A glutamate on a loop of the target, an EF-hand domain-containing protein from Schizophora, marked the edge of a binding site otherwise rich in aromatic and aliphatic side chains. The starting design, a 69-residue minibinder, met this site with two helices.

Target sequence: MDMDLNNDLEKRISDAFCVFDHHGDKFIDVREVGTVLRLLGCVPTEQEVNEVISATESEETSGEVHLTKFLPHVSQLLMERKMEPAPPEKILQAFKILDPENKGYLTKESFGKLMMEEGEPFTQEEMDEMWPVAIDPISGHIPYEFYLNQLMVYL

Starting binder: SEEEEAIEIGLSASYSAYKDASRRLKAAEASDEDNGDLIRVIGIIPFLAFLNIVLLRAALEQVKAEREQ

The two are predicted to dock like this:
Amino acid sequence: MDMDLNNDLEKRISDAFCVFDHHGDKFIDVREVGTVLRLLGCVPTEQEVNEVISATESEETSGEVHLTKFLPHVSQLLMERKMEPAPPEKILQAFKILDPENKGYLTKESFGKLMMEEGEPFTQEEMDEMWPVAIDPISGHIPYEFYLNQLMVYL
Amino acid sequence: SEEEEAIEIGLSASYSAYKDASRRLKAAEASDEDNGDLIRVIGIIPFLAFLNIVLLRAALEQVKAEREQ
């Protein structure tokens, strides 16, 4: 209560952590740490997730993280602007690189090709599950300018 | 190259985060419990992972274009 911004941040972290506190004892499995960070809107690398685990893992209960260590550590990281998602301008530039005709959207076909051809490719079934997240059902496109504007309103 | 490898590792991590979030969301939607708030919160994770994948794909395309000159 003494610092309104700090209290709001700590509440967000505690709420996200407790989604995975299945026993109500303020412990979560270390394998959930990355998901908790992403629930907070972070975009951590695997190395960053492992560093948080190393810093917050319980000495008494291996493989688990208690909120009392997690909260102050992650609060400090977020105050230092670690693991932040890219600003909307960078995301827009990325979409424009993938949309050389500058249509303001990507098609299901063009983006699906990118997702399924390189790295650890998605299966067709996984892509089918992704489309409701990425695609406007009326147009059938990824209207990225619209999504970025909507995301900025909600965040 | 070393840059390409680092980007591909990040892509693999983002794909894994997206797939894990999608499985959790599907499980929550299949449940007959009142999961509305959980579904809304979990739904943001795959969208953020999607945006990160876009960033890394664009970076990879630029690095590949520079290498092929």

All structures and binding outcomes were predicted by computation, and none was measured. Each trial applied one or more replacements to the parent, the best design up to that point.

## Trial 1: Pro46

Pro46→Val was predicted to bind about as well as the parent and was not kept. The proline, in binder helix 2, only grazed target Val133, and valine found no steady partner. Binder Phe50 lost contact with target Phe95 at no evident cost.

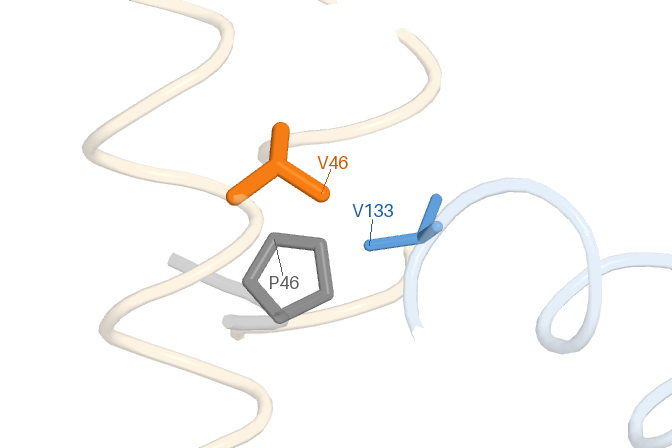
Pro46→Val beside target Val133, with the old side chain in gray, the new one in orange and target residues in blue. Dashes in these pictures mark polar contacts in a single prediction; the text counts only contacts that most of the models share.

## Trial 2: Val41

With Val41→Ile, predicted binding stayed flat, and the parent stood. Valine in helix 2 rested against target Leu39, whereas isoleucine only brushed it. The extra carbon apparently added no useful packing.

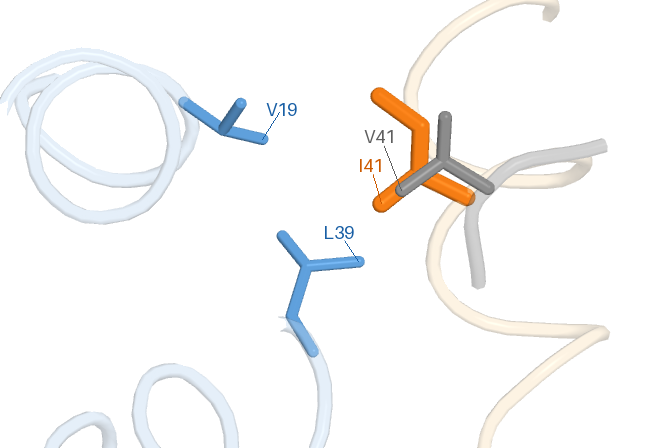
Val41→Ile with target Val19 and Leu39.

## Trial 3: Leu55

Leu55→Tyr gave a stronger predicted binder, which became the parent. Leucine in helix 2 lay against target Ala86 and Lys90, and tyrosine also reached Ile91, suggesting that the ring covered this patch better. Elsewhere, binder Asp20 gained a salt bridge to target Arg38 and binder Arg24 a hydrogen bond to target Thr35, while packing against target Val43 and Ile97 was lost.

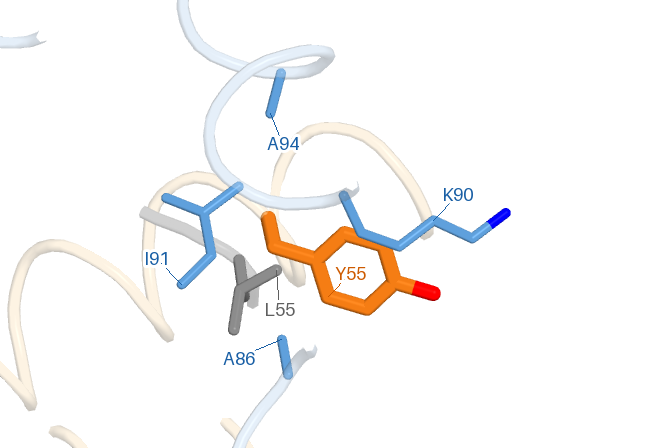
Leu55→Tyr with target Ala86, Lys90, Ile91 and Ala94.

## Trial 4: Ile42

The Ile42→Val variant was expected to associate less readily than the parent and was dropped. Isoleucine in helix 2 only just reached target Phe20 and Leu39, so shortening it may have removed an already marginal hydrophobic contact. The variant could not be placed reliably on the target, leaving its contacts unknown.

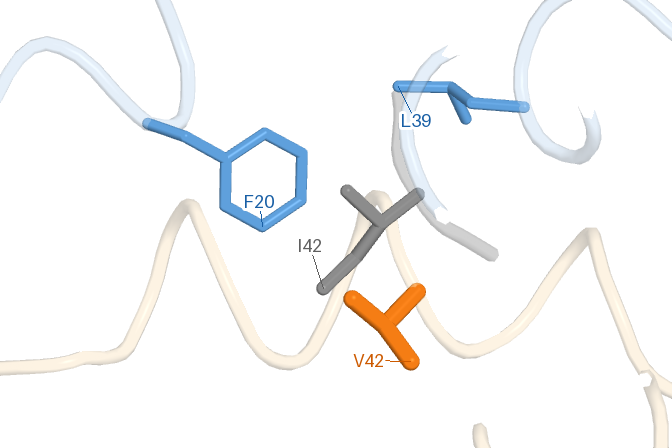
Ile42→Val with target Phe20 and Leu39.

## Trial 5: Lys26

Lys26→Tyr preserved modelled binding and was not adopted. Lysine in helix 1 formed salt bridges with target Glu125 and Glu129, while tyrosine made no lasting contact. These ion pairs seemed to contribute little, as is common where water competes for the charges.

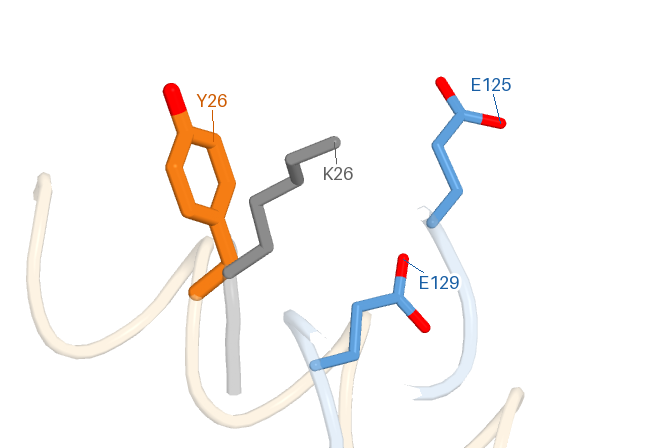
Lys26→Tyr with target Glu125 and Glu129.

## Trial 6: Leu38, Ile45 and Arg57

Leu38→Phe + Ile45→His + Arg57→Tyr, all in helix 2, reduced predicted engagement and was rejected. In the parent, Leu38 skimmed target Val19, Ile45 sat against target Arg38 and Leu39, and Arg57 hydrogen-bonded to the backbone of target Glu118. The variant gave no dependable bound structure. A polar histidine may have suited the surface at target Leu39 poorly, but no replacement could be singled out.

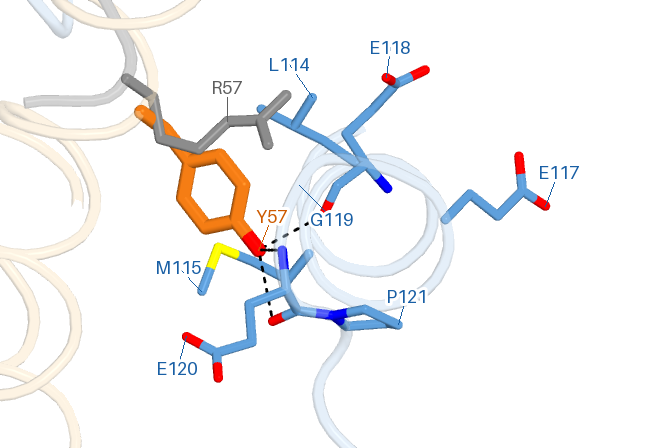
Arg57→Tyr near target Leu114, Met115, Glu118 and Glu120.

## Trial 7: Ile45 and Asn52

Ile45→Val + Asn52→Gly was predicted to bind far worse than the parent and was discarded. Ile45 had packed against target Arg38 and Leu39, and Asn52 had hydrogen-bonded to the backbone of target Ala86. The new complex was too uncertain to interpret. Valine offers less hydrophobic surface and glycine tends to destabilize helices, so either change to helix 2 could have contributed.

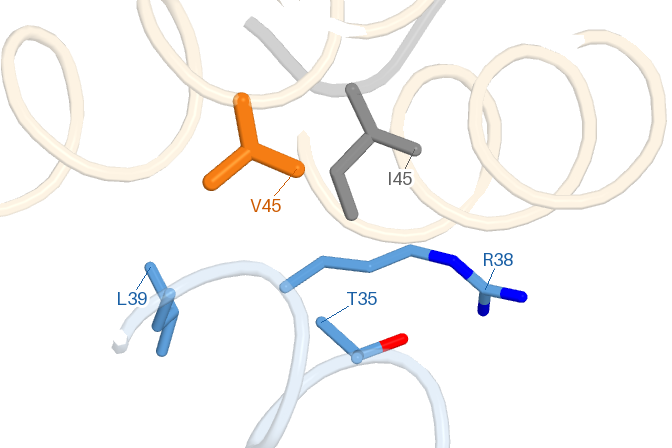
Ile45→Val with target Thr35, Arg38 and Leu39.

## Trial 8: Ile45

With Ile45→Asp alone, computed binding fell sharply, and the parent was retained. Although aspartate might in principle have paired with target Arg38, no reliable binding arrangement emerged. The position probably needed a nonpolar side chain against target Leu39 and the aliphatic stem of Arg38, where burying a charge would be costly.

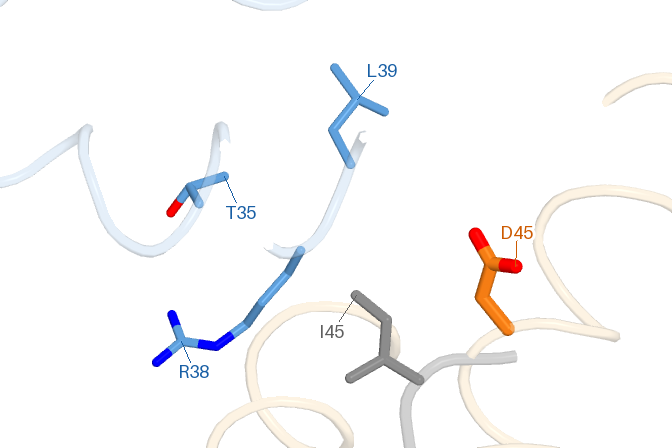
Ile45→Asp with target Thr35, Arg38 and Leu39.

## Trial 9: Tyr15 and Arg57

Tyr15→Arg + Arg57→Glu gave a predicted binder about as effective as the parent, which stayed. In helix 1, Arg15 kept the tyrosine's packing against target Glu120 and Phe122 and added a hydrogen bond to the Glu120 backbone. Binder Glu57 lost the arginine's bond to the backbone of target Glu118 and only skirted that acidic loop. A gain and a loss may have cancelled, or both may have been minor.

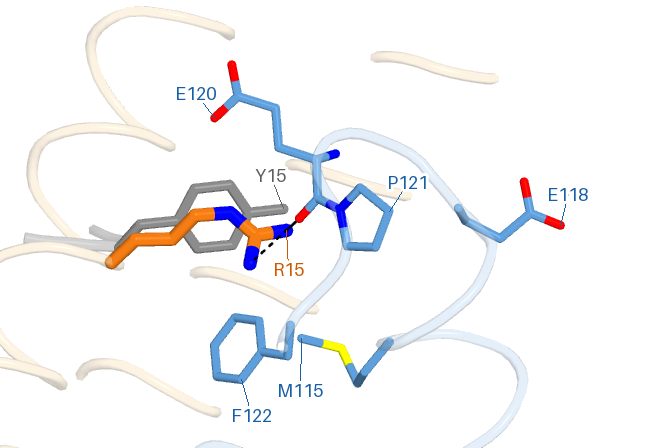
Tyr15→Arg near target Glu118, Glu120 and Phe122.

## Trial 10: Ile42

The Ile42→Phe variant was expected to associate far more readily and became the parent. Where isoleucine had scarcely reached target Phe20 and Leu39, phenylalanine packed against Phe20 and Thr35. The gain came despite the loss of polar contacts from binder Asp20 and Arg24 in the region of target Thr35 and Arg38. Together with the valine result, this suggested that the position rewarded reach, perhaps aided by contact between aromatic rings.

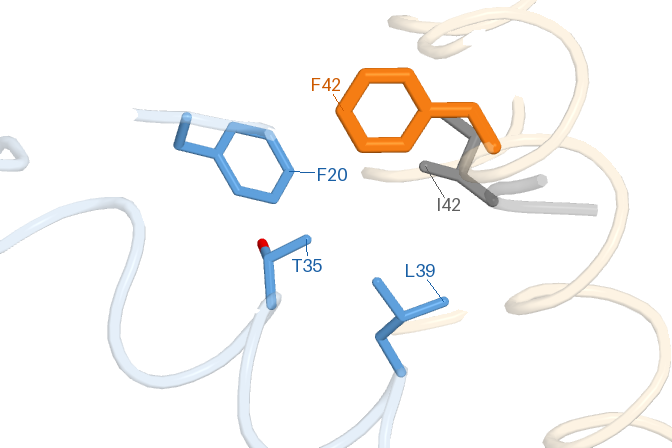
Ile42→Phe with target Phe20, Thr35 and Leu39.

## Trial 11: Arg24

Arg24→His greatly loosened modelled binding and was rejected. Arginine in helix 1 formed a salt bridge with target Glu32, whereas the shorter, mostly neutral histidine lay against target Phe20 and Thr35. The binder shifted, and its Phe42 lost contact with target Phe20. The penalty plausibly reflected both the missing ion pair and the disturbed aromatic packing.

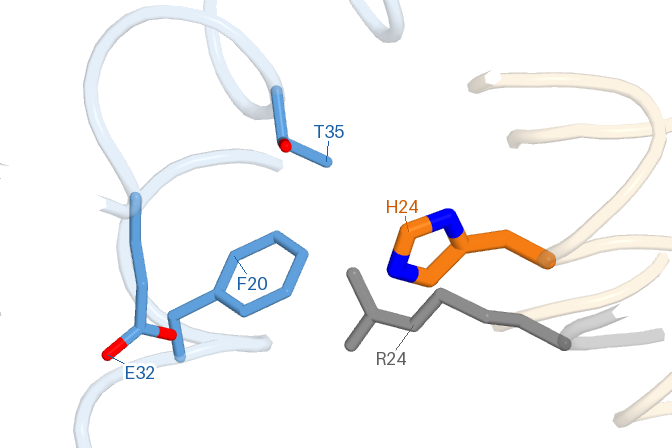
Arg24→His with target Phe20, Glu32 and Thr35.

## Trial 12: Leu51

Leu51→Phe reduced predicted engagement, so leucine remained. Leucine in helix 2 contacted target Phe95 and Leu151, and phenylalanine added target Ile91, Tyr147 and Leu148. However, binder Phe50 lost target Tyr147, and binder Tyr55 lost target Ile91. The larger ring may have crowded a pocket that was already adequately filled.

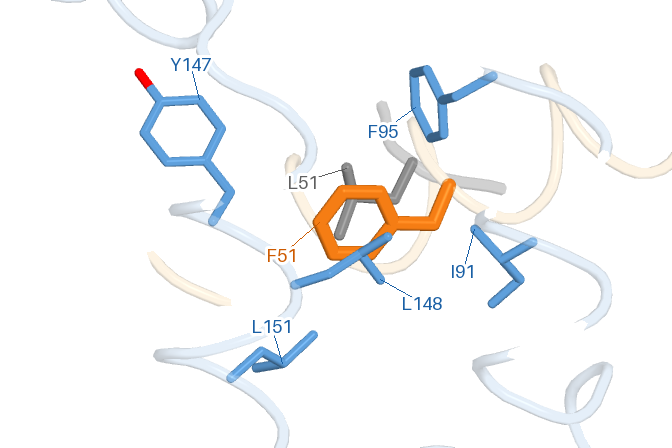
Leu51→Phe among target Ile91, Phe95, Tyr147, Leu148 and Leu151.

## Trial 13: Tyr15 and Arg57

Tyr15→Gln + Arg57→Leu was predicted to bind better than the parent, and both replacements were carried forward. Gln15 kept the tyrosine's contact with target Phe122 and hydrogen-bonded to the backbone of target Glu118 and Glu120. Leu57 gave up the arginine's bond to the Glu118 backbone but extended its packing from target Met115 to Phe111, Leu114 and Glu118. Glutamine may have taken over bonding to the loop while leucine covered the adjacent hydrophobic surface, though neither was tested alone.

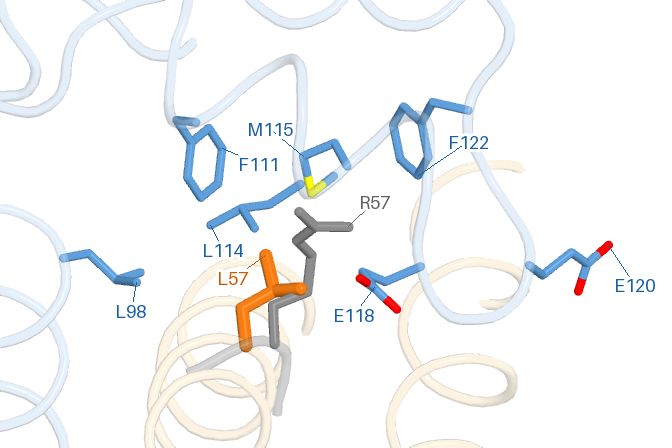
Arg57→Leu near target Phe111, Leu114, Met115 and Glu118.

## Trial 14: Ser12

With Ser12→Lys, computed binding held level, and the parent was unchanged. Serine in helix 1 hydrogen-bonded to the backbone of target Glu120, while lysine lay along target Gly119 and Glu120 without forming a salt bridge. The exchange appeared roughly even.

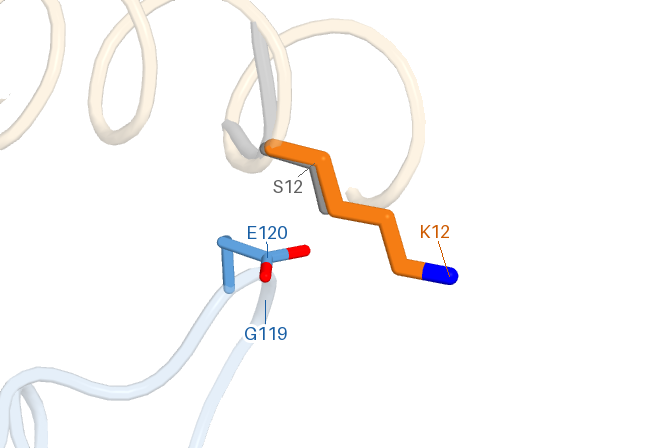
Ser12→Lys with target Gly119 and Glu120.

## Trial 15: Asn52 and Leu60

Asn52→Gln + Leu60→Ala, both in helix 2, gave a comparable predicted binder and was not kept. Glutamine retained the asparagine's packing against target Val43 and added a hydrogen bond to the backbone of target Ala86. Alanine lost the leucine's contact with target Glu118. The effects were presumably small or offsetting.

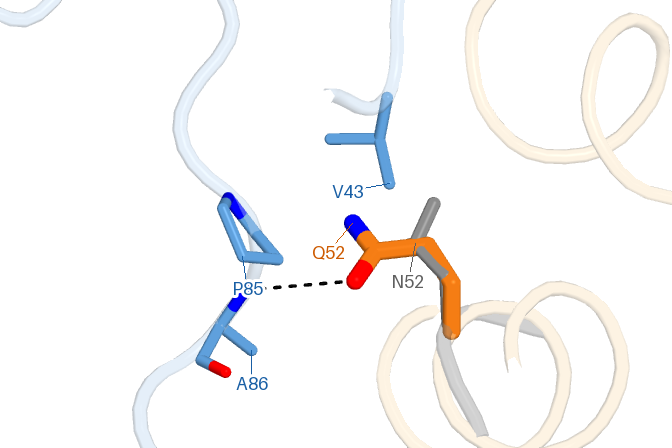
Asn52→Gln with target Val43, Pro85 and Ala86.

## Trial 16: Tyr55

The Tyr55→Leu variant was expected to associate far less readily than the parent, so tyrosine stayed. The ring had spanned target Ala86, Lys90 and Ala94, whereas leucine reached only Lys90 and Ile91. This agreed with trial 3 and implied that broad coverage of the patch mattered more than contact with target Ile91 itself.

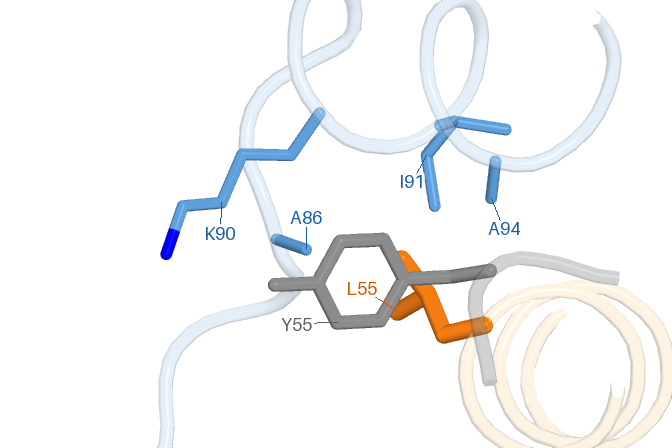
Tyr55→Leu with target Ala86, Lys90, Ile91 and Ala94.

## Trial 17: Ser12, Pro46 and Ala49

Ser12→Lys + Pro46→Met + Ala49→Thr tightened modelled binding and was adopted. Lys12 again traded a backbone hydrogen bond for packing against target Gly119 and Glu120. In helix 2, Pro46 and Ala49 had lacked steady partners, and Met46 and Thr49 only grazed target Val133 and Arg38, respectively. Nearby, binder Ile44 and Ile45 gained contact with target Leu39.

Because Ser12→Lys alone had been neutral, the gain probably required at least one of the other replacements, although their own contacts did not explain it. Removing proline may have steadied the helix, but Pro46→Val had not helped in an earlier parent.

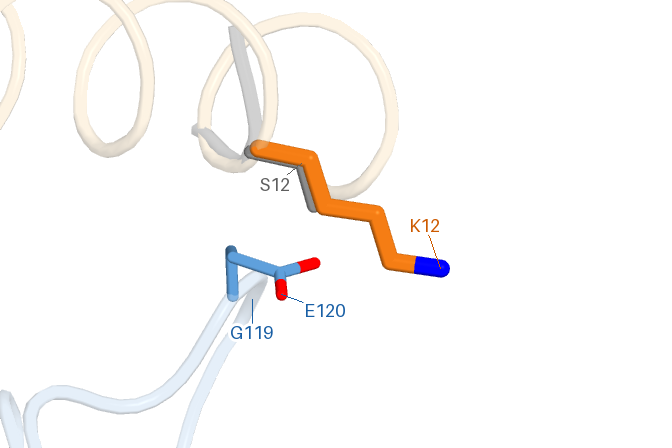
Ser12→Lys beside target Gly119 and Glu120.

## The resulting design and the target's preferences

The trial 17 variant was the best overall and was predicted to bind far better than the start, with a confidently modelled interface. It carried Ser12→Lys + Tyr15→Gln + Ile42→Phe + Pro46→Met + Ala49→Thr + Leu55→Tyr + Arg57→Leu.

Final binder: SEEEEAIEIGLKASQSAYKDASRRLKAAEASDEDNGDLIRVFGIIMFLTFLNIVYLLAALEQVKAEREQ

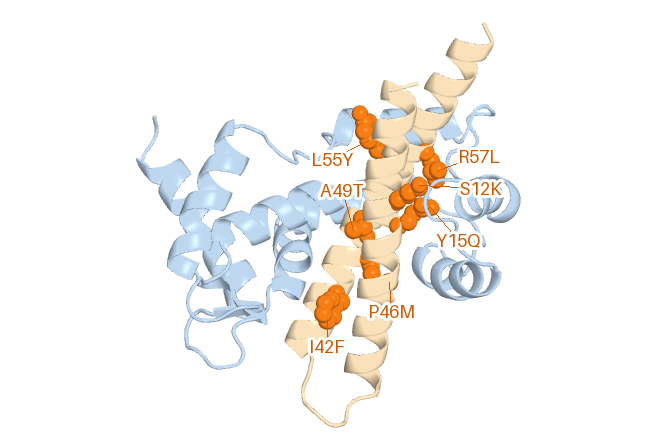
The final complex, with the target in pale blue, the binder in pale orange and side chains that differ from the start as orange spheres.

The predictions favored a largely hydrophobic face on binder helix 2. Its Phe47, Phe50, Leu51 and Val54 occupied the surface around target Phe95, Phe111, Tyr147 and Leu151, although only Leu51 among them was varied. The clearest preferences were for phenylalanine at binder position 42 against target Phe20, isoleucine at 45 against target Arg38 and Leu39, tyrosine at 55 across target Ala86, Lys90 and Ala94, and arginine at 24 in helix 1, paired with target Glu32. Around the target's Glu118 loop, glutamine at 15 and leucine at 57 were favored as a pair, supplying backbone hydrogen bonds and nonpolar packing.

Binder positions 12, 26, 41 and 46 tolerated the replacements tried. The predictions argued against smaller aliphatic side chains at 42 or 55, a negative charge at 45, a bulky ring at 51 and loss of the long, positively charged side chain at 24.